Student: The target is the Biogenesis factor required for ATP synthase 1-like C-terminal domain-containing protein from Rhodosorus marinus: MAFVSLISGFAGSHAGRYGCRATVRGLRSAGVVCMVQASSESSTRYTKEDQWDGLCRNAGIWEGNQASYDKDGIEKKRVGSSVYIHTSGEREDGKPGPSDVWVHLLREGSQRYSQVYFSRDNFFARGMFMSPFGDMDSGFRTAVRENGTIIEQVISMDGEDDKCVGRVRIVHKGARNEEGFSTWIVFRERRSPQALPEYNSQIPQSREHPVEIRETNNPWDLNTKSEGSTFEQLRGSWKGVKHTIGAKDSTMRKSEYSFDVSYTDGKMDVNYLLHHETETLRLKGERMTDNMIRFSNGGELRDLGGGVTVLSPPTIPESGNLVVEMAWVLGNTRKRVVRSYKDGEWVSSGYSIETRV

The starting design is an 89-residue minibinder: SELEELIQDGKELKGELKRSIRLIEIQEELIENHKEMIEEMGPEDSEYEQIDVIMDKDTIEKLKKDMVEEYEFYVEDIKEYLEKEKKKQ

The predicted pose of the binder on its target:
Amino acid sequence: MAFVSLISGFAGSHAGRYGCRATVRGLRSAGVVCMVQASSESSTRYTKEDQWDGLCRNAGIWEGNQASYDKDGIEKKRVGSSVYIHTSGEREDGKPGPSDVWVHLLREGSQRYSQVYFSRDNFFARGMFMSPFGDMDSGFRTAVRENGTIIEQVISMDGEDDKCVGRVRIVHKGARNEEGFSTWIVFRERRSPQALPEYNSQIPQSREHPVEIRETNNPWDLNTKSEGSTFEQLRGSWKGVKHTIGAKDSTMRKSEYSFDVSYTDGKMDVNYLLHHETETLRLKGERMTDNMIRFSNGGELRDLGGGVTVLSPPTIPESGNLVVEMAWVLGNTRKRVVRSYKDGEWVSSGYSIETRV
Amino acid sequence: SELEELIQDGKELKGELKRSIRLIEIQEELIENHKEMIEEMGPEDSEYEQIDVIMDKDTIEKLKKDMVEEYEFYVEDIKEYLEKEKKKQ
């Protein structure tokens, strides 16, 4: 039986009127009967252009570490890492802002760096979502077992001062023809005050980059031990606001909810209440390992340290109905990013901001 | 006018196709670079490597097909306009 998406709560499916201006027929052919299932509270316009602007605001240097984790939530490797995000180019439509983003991924011990490229136009071709606050998900547009599945999710939070912006990036890796996800790579990063070095803005030609990767002094990493496990940090009452957008939509849906978490003797109960409904959702979870709780709906919540968790099904279903979540709790604030697939296709993404009551 | 809109659409489509071709070339190069890195790292270390390429080959093939489809839609719009102009004579 497939993983139920209800821990994420509110993933909607919308075939919408979005995307390339040159493919307006695609918008019309979607013929969406219901674009309002997620409109139970309110909705606002939020376009792919808004998302591109958000991606470009990440330009700069990010420093931290990366750590990999296996199915049991056991850390296998941890090294220093840096990310250089450079914007460049001019838009042909005359609007302000860059047309290209190059990302250089550097890690301690590597002789080479990895490169990622985004263009303003391919943002729609790649299954990517960017929130107004720098939260993100990205990944394969399809989630079928035969092809494997790779999903990246990012949560950003302000640090203790107004100049310290920190983020956690998680890569969920499901290998081709594997039953489910087998590896998680977690990057804990903060923005450097250093200016980006000058690069050839068109296409970086050098594969050699001076790598100066140091062990992180990321405060979120250092705080992982002070308050017990992440599961214990989740205890209590919370209220949240979920924002959801369909893959083809330009409308963000907002809904409110509350929930209570108890956690005792390896058992976790989560009770959600949707504010404009009397309906509740109760999930009972039992700890299967020190770092993983399995819920009654089949969802597996893994503690990756530092208040960071991932929620995923035990397998990638043959149906292609998949929901994957990342969350990060820091003090009285918790944020989530949720990515949803239906029939093997990415259909929606969203983020939530949760506050301890 | 309708003709001016079609001409502008054609210019925008040409630009989009050029950018998509450049994108494909870049993504194919990045895929090859990723393969080289994986070969250098060895099998166990490569399992824990982060995603370096965001577009797989199936997605690239879909992009190529979408480009052709978008061009065909534009050609259909041109034909529709020309039929309207013939009827005005």

How does it sit?

Tutor: It lays two helices against the target. On the first, L23, I26 and L30 cover a patch around the target's W102, V116 and Y117, flanked by salt bridges. On the second, I51 rests on target I150, while D45 and E49 pair with target K77 and R107. All structures and binding outcomes here are computed predictions, not measurements.

Student: Would the N33->I variant bind more weakly than the starting design, or more strongly?

Tutor: Far more weakly, by prediction. Binder N33 lies against target R207, but with isoleucine there is no reliable placement of the binder. A branched, greasy side chain may suit these polar surroundings poorly.

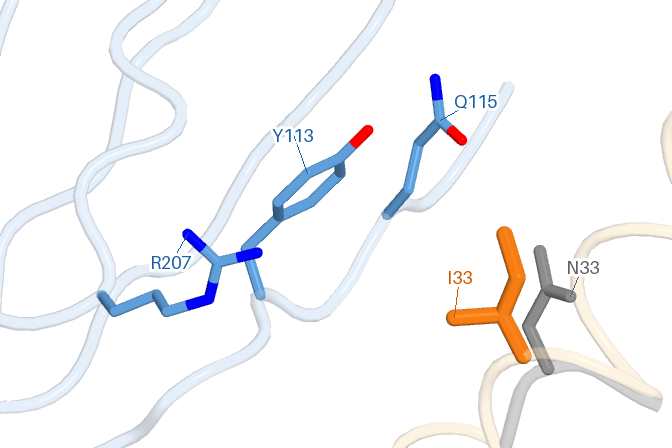
N33->I near target Y113, Q115 and R207, with the old side chain gray, the new one orange and target residues blue. In every panel, a dashed line is a polar contact in that particular model; the text counts only contacts that most of the models share.

Student: Is the E40->Y variant a stronger or weaker binder?

Tutor: Much weaker, as modelled. Binder E40 forms a salt bridge with target R112, and with tyrosine the binding arrangement becomes uncertain. A neutral ring probably cannot replace that charge pairing.

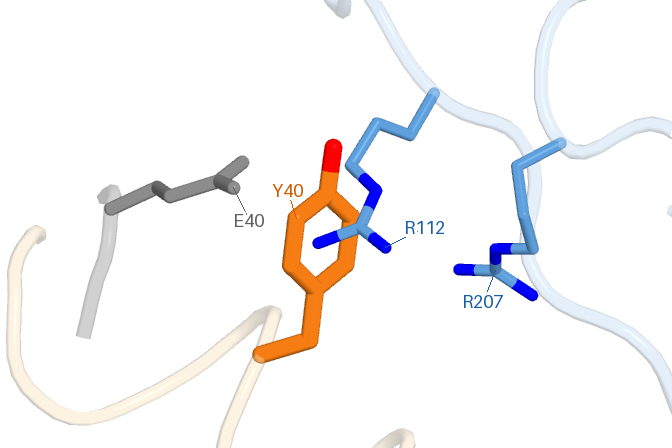
E40->Y, laid onto the earlier design's pose, beside target R112 and R207.

Student: Does D52->Q strengthen the binder's hold?

Tutor: Yes, the predicted gain is large, making this the best design so far. Binder D52 hydrogen-bonds to target S114, whereas glutamine only grazes target V116 and R126. The binder shifts, and its N33 gains hydrogen bonds to target R112 and the Y113 backbone. Removing the short, charged aspartate may let the helices settle better.

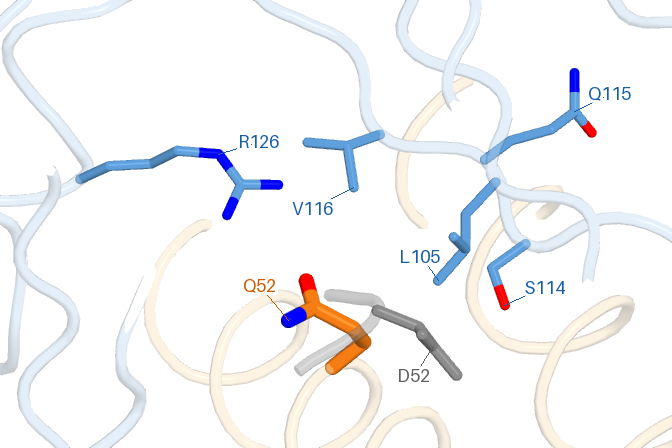
D52->Q among target S114, V116 and R126.

Student: How does E47->Q with E49->R stack up against that new best?

Tutor: Far behind in predicted binding. Binder position 47 touches target I185 either way. Arginine at 49 keeps the hydrogen bond to target S114 but loses the salt bridge to target R107, and binder N33 loses its hydrogen bonds. Removing two acids near a basic surface may hurt, though neither change is tested alone.

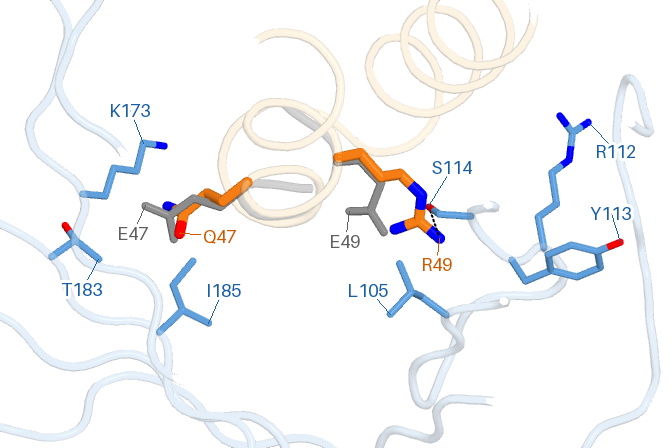
E47->Q and E49->R with target S114, K173 and I185.

Student: Would N33->D bind more weakly or more strongly than the best design so far?

Tutor: Probably neither; the predictions are roughly equal, so N33 stays. Aspartate gives up the hydrogen bonds to target R112 and Y113 and just brushes target Q115 and R207. Those bonds seem dispensable, at least with a small acid in this arginine-rich spot.

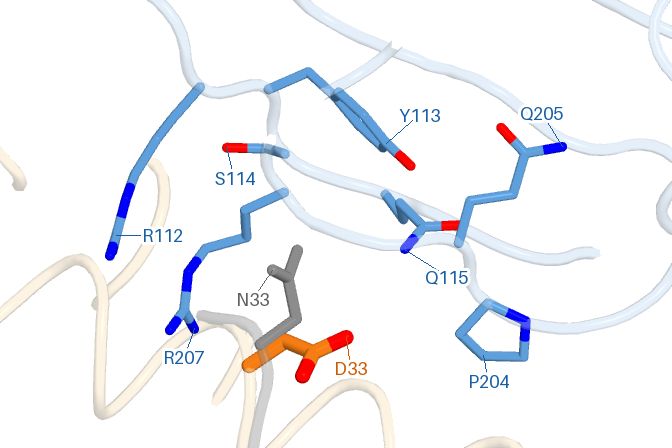
N33->D near target R112, Y113, Q115 and R207.

Student: Is the variant with E49->R and I54->Y stronger or weaker?

Tutor: Weaker, as computed. Binder position 49 again loses its bridge to target R107. Tyrosine at 54 stays on target F140 but trades the hydrophobic I150 for the polar N147. Either change could be responsible.

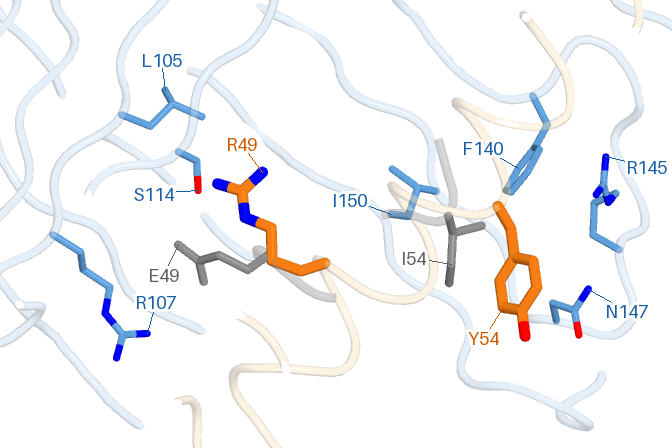
E49->R and I54->Y with target R107, F140, N147 and I150.

Student: Do N33->T and H34->Y together strengthen the hold?

Tutor: No, predicted binding gets far weaker. Threonine loses both of asparagine's hydrogen bonds and finds no lasting partner. Tyrosine keeps histidine's bond to the target's Q115 backbone but leaves its S114. Binder L23 and L30 also come off target Y117 and V116, suggesting that the pair unsettles the first helix.

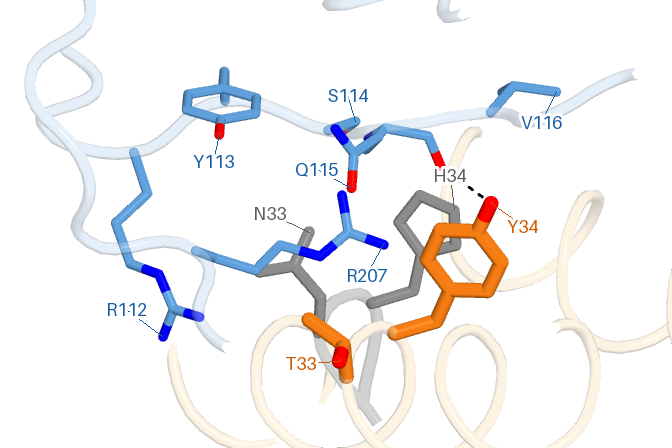
N33->T and H34->Y beside target R112, Y113, S114 and Q115.

Student: How does M37->Y with E49->Y compare on binding?

Tutor: It is predicted to fall behind. Binder M37 lies across target R112, Y113 and S114, while tyrosine reaches only R112. At binder position 49, contact with target L105 and S114 replaces the R107 salt bridge. The rings may fit less well than a flexible chain and an acid, but their effects can't be separated.

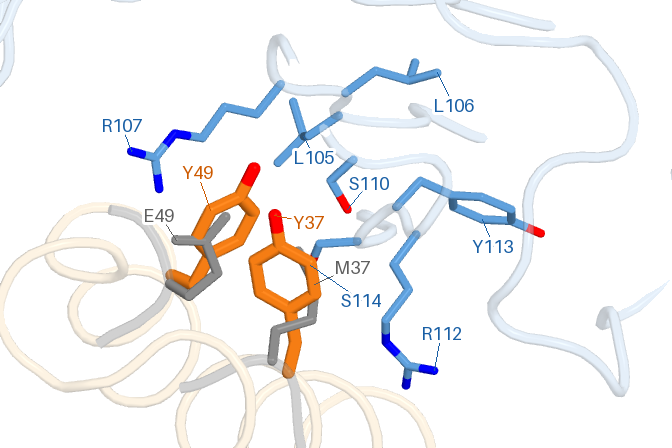
M37->Y and E49->Y with target L105, R107, R112 and S114.

Student: Would E40->L with I51->V bind more weakly or more strongly?

Tutor: Much more weakly, the prediction says. Leucine still touches target R112 but cannot form the salt bridge, while valine keeps isoleucine's partners, target I150 and V171. Given the second round, the lost charge is the likelier cause, though the smaller valine may contribute.

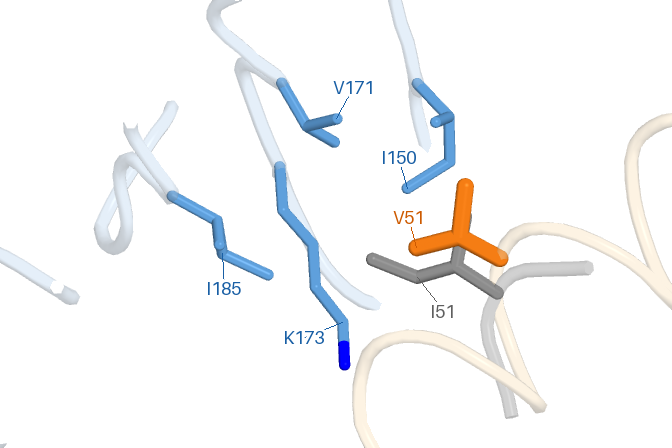
I51->V beside target I150 and V171.

Student: Is the Q52->M variant a stronger or weaker binder?

Tutor: Neither; it is modelled about on par, and Q52 stays. Like glutamine, methionine only skims target V116. That supports the idea that the earlier gain comes mostly from removing aspartate.

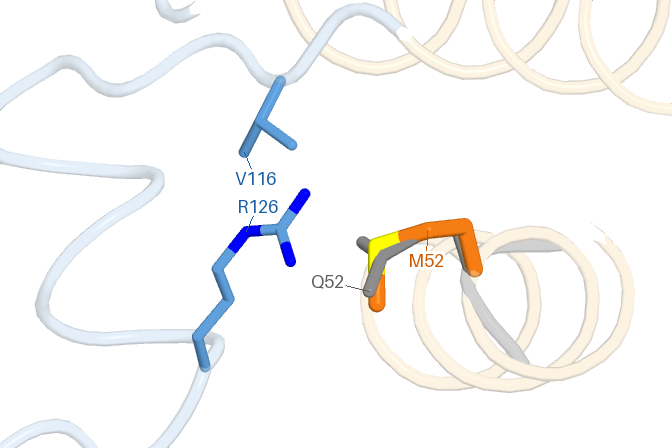
Q52->M near target V116 and R126.

Student: Does L23->F strengthen the hold?

Tutor: Yes, predicted binding improves, and the change is kept. Phenylalanine retains leucine's contacts with target Y117, S119 and N122 and adds F118. The larger ring plausibly covers this aromatic stretch of strand more fully. Binder D66 also gains a salt bridge to target R141.

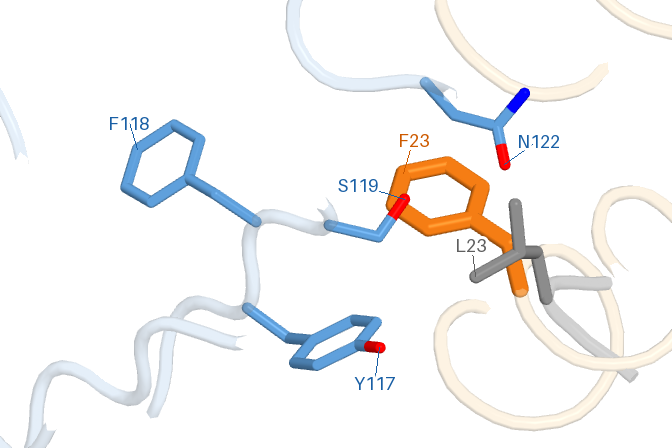
L23->F against target Y117, F118, S119 and N122.

Student: How does E16->Y with L63->T stack up against the design carrying F23?

Tutor: Ahead in predicted binding, so both carry forward. Binder E16 has no stable partner, whereas tyrosine rests on target D121. Threonine at 63 loosens leucine's contact with target N122, while binder K62 settles against target A125. Replacing an acid near D121 with a ring may help, but the credit belongs to the pair.

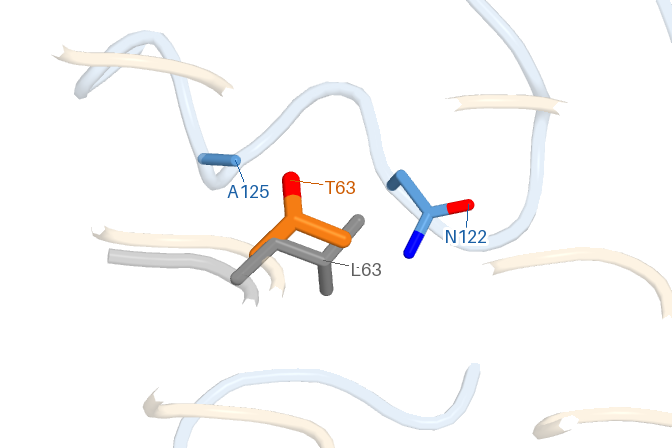
L63->T near target N122 and A125.

Student: Would D56->S weaken or strengthen that design's binding?

Tutor: Probably neither; it is computed as roughly equal, and D56 stays. Aspartate forms a salt bridge with target R126, which serine hardly reaches. The contacts don't explain why that loss costs so little.

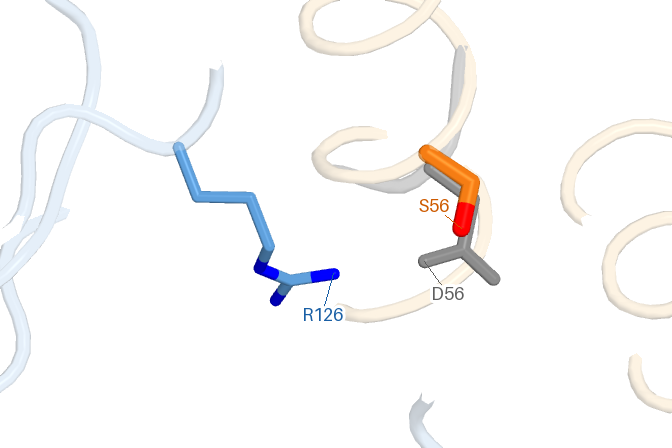
D56->S beside target R126.

Student: Is the F73->L variant stronger or weaker?

Tutor: About level, by prediction, so F73 stays. Its ring leans on target R17, while leucine makes no consistent contact. That loop contact probably contributes little.

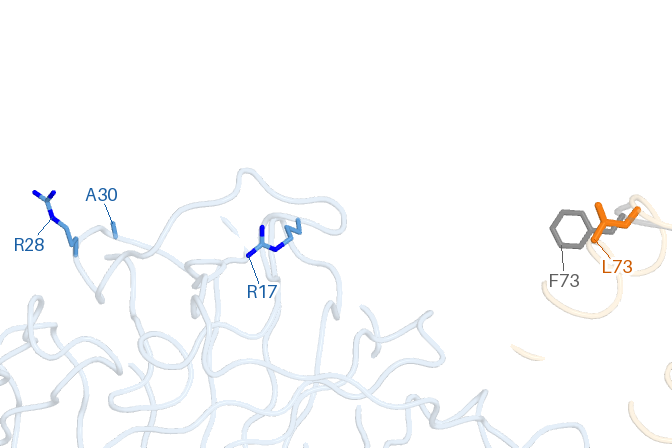
F73->L with target R17, R28 and A30.

Student: Which design comes out best overall?

Tutor: The one carrying E16->Y, L23->F, D52->Q and L63->T, predicted to bind far better than the start: SELEELIQDGKELKGYLKRSIRFIEIQEELIENHKEMIEEMGPEDSEYEQIQVIMDKDTIEKTKKDMVEEYEFYVEDIKEYLEKEKKKQ

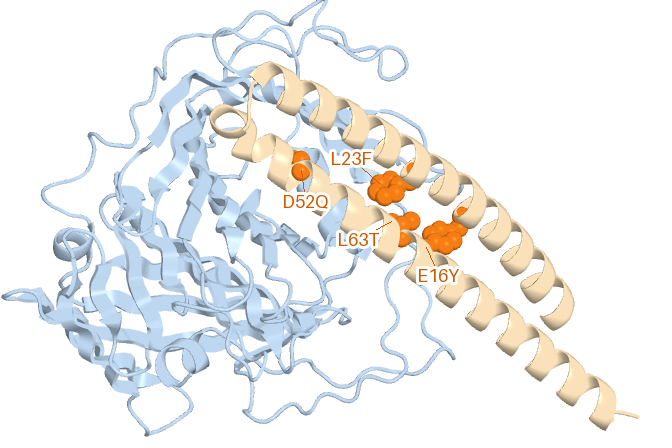
The final complex, with the target pale blue, the binder pale orange and side chains that differ from the start as orange spheres.

Student: What does this target want from a binder?

Tutor: The predictions favor hydrophobic cover on two patches: binder F23, I26 and L30 over target W102, V116 and Y117, and binder I51, I54 and M55 around target F140 and I150. Phenylalanine beats leucine at 23, and Y16 with T63 helps as a pair. They also favor keeping acids at binder positions 40 and 49, facing target R112 and R107, though the evidence for 49 comes only from paired changes.

On the binder, position 33 takes asparagine or aspartate, 52 takes glutamine or methionine, and 56 and 73 tolerate the smaller residues tried. The predictions argue against aspartate at 52, isoleucine at 33 and tyrosine at 40, and more tentatively against tyrosine at 34, 37 or 54.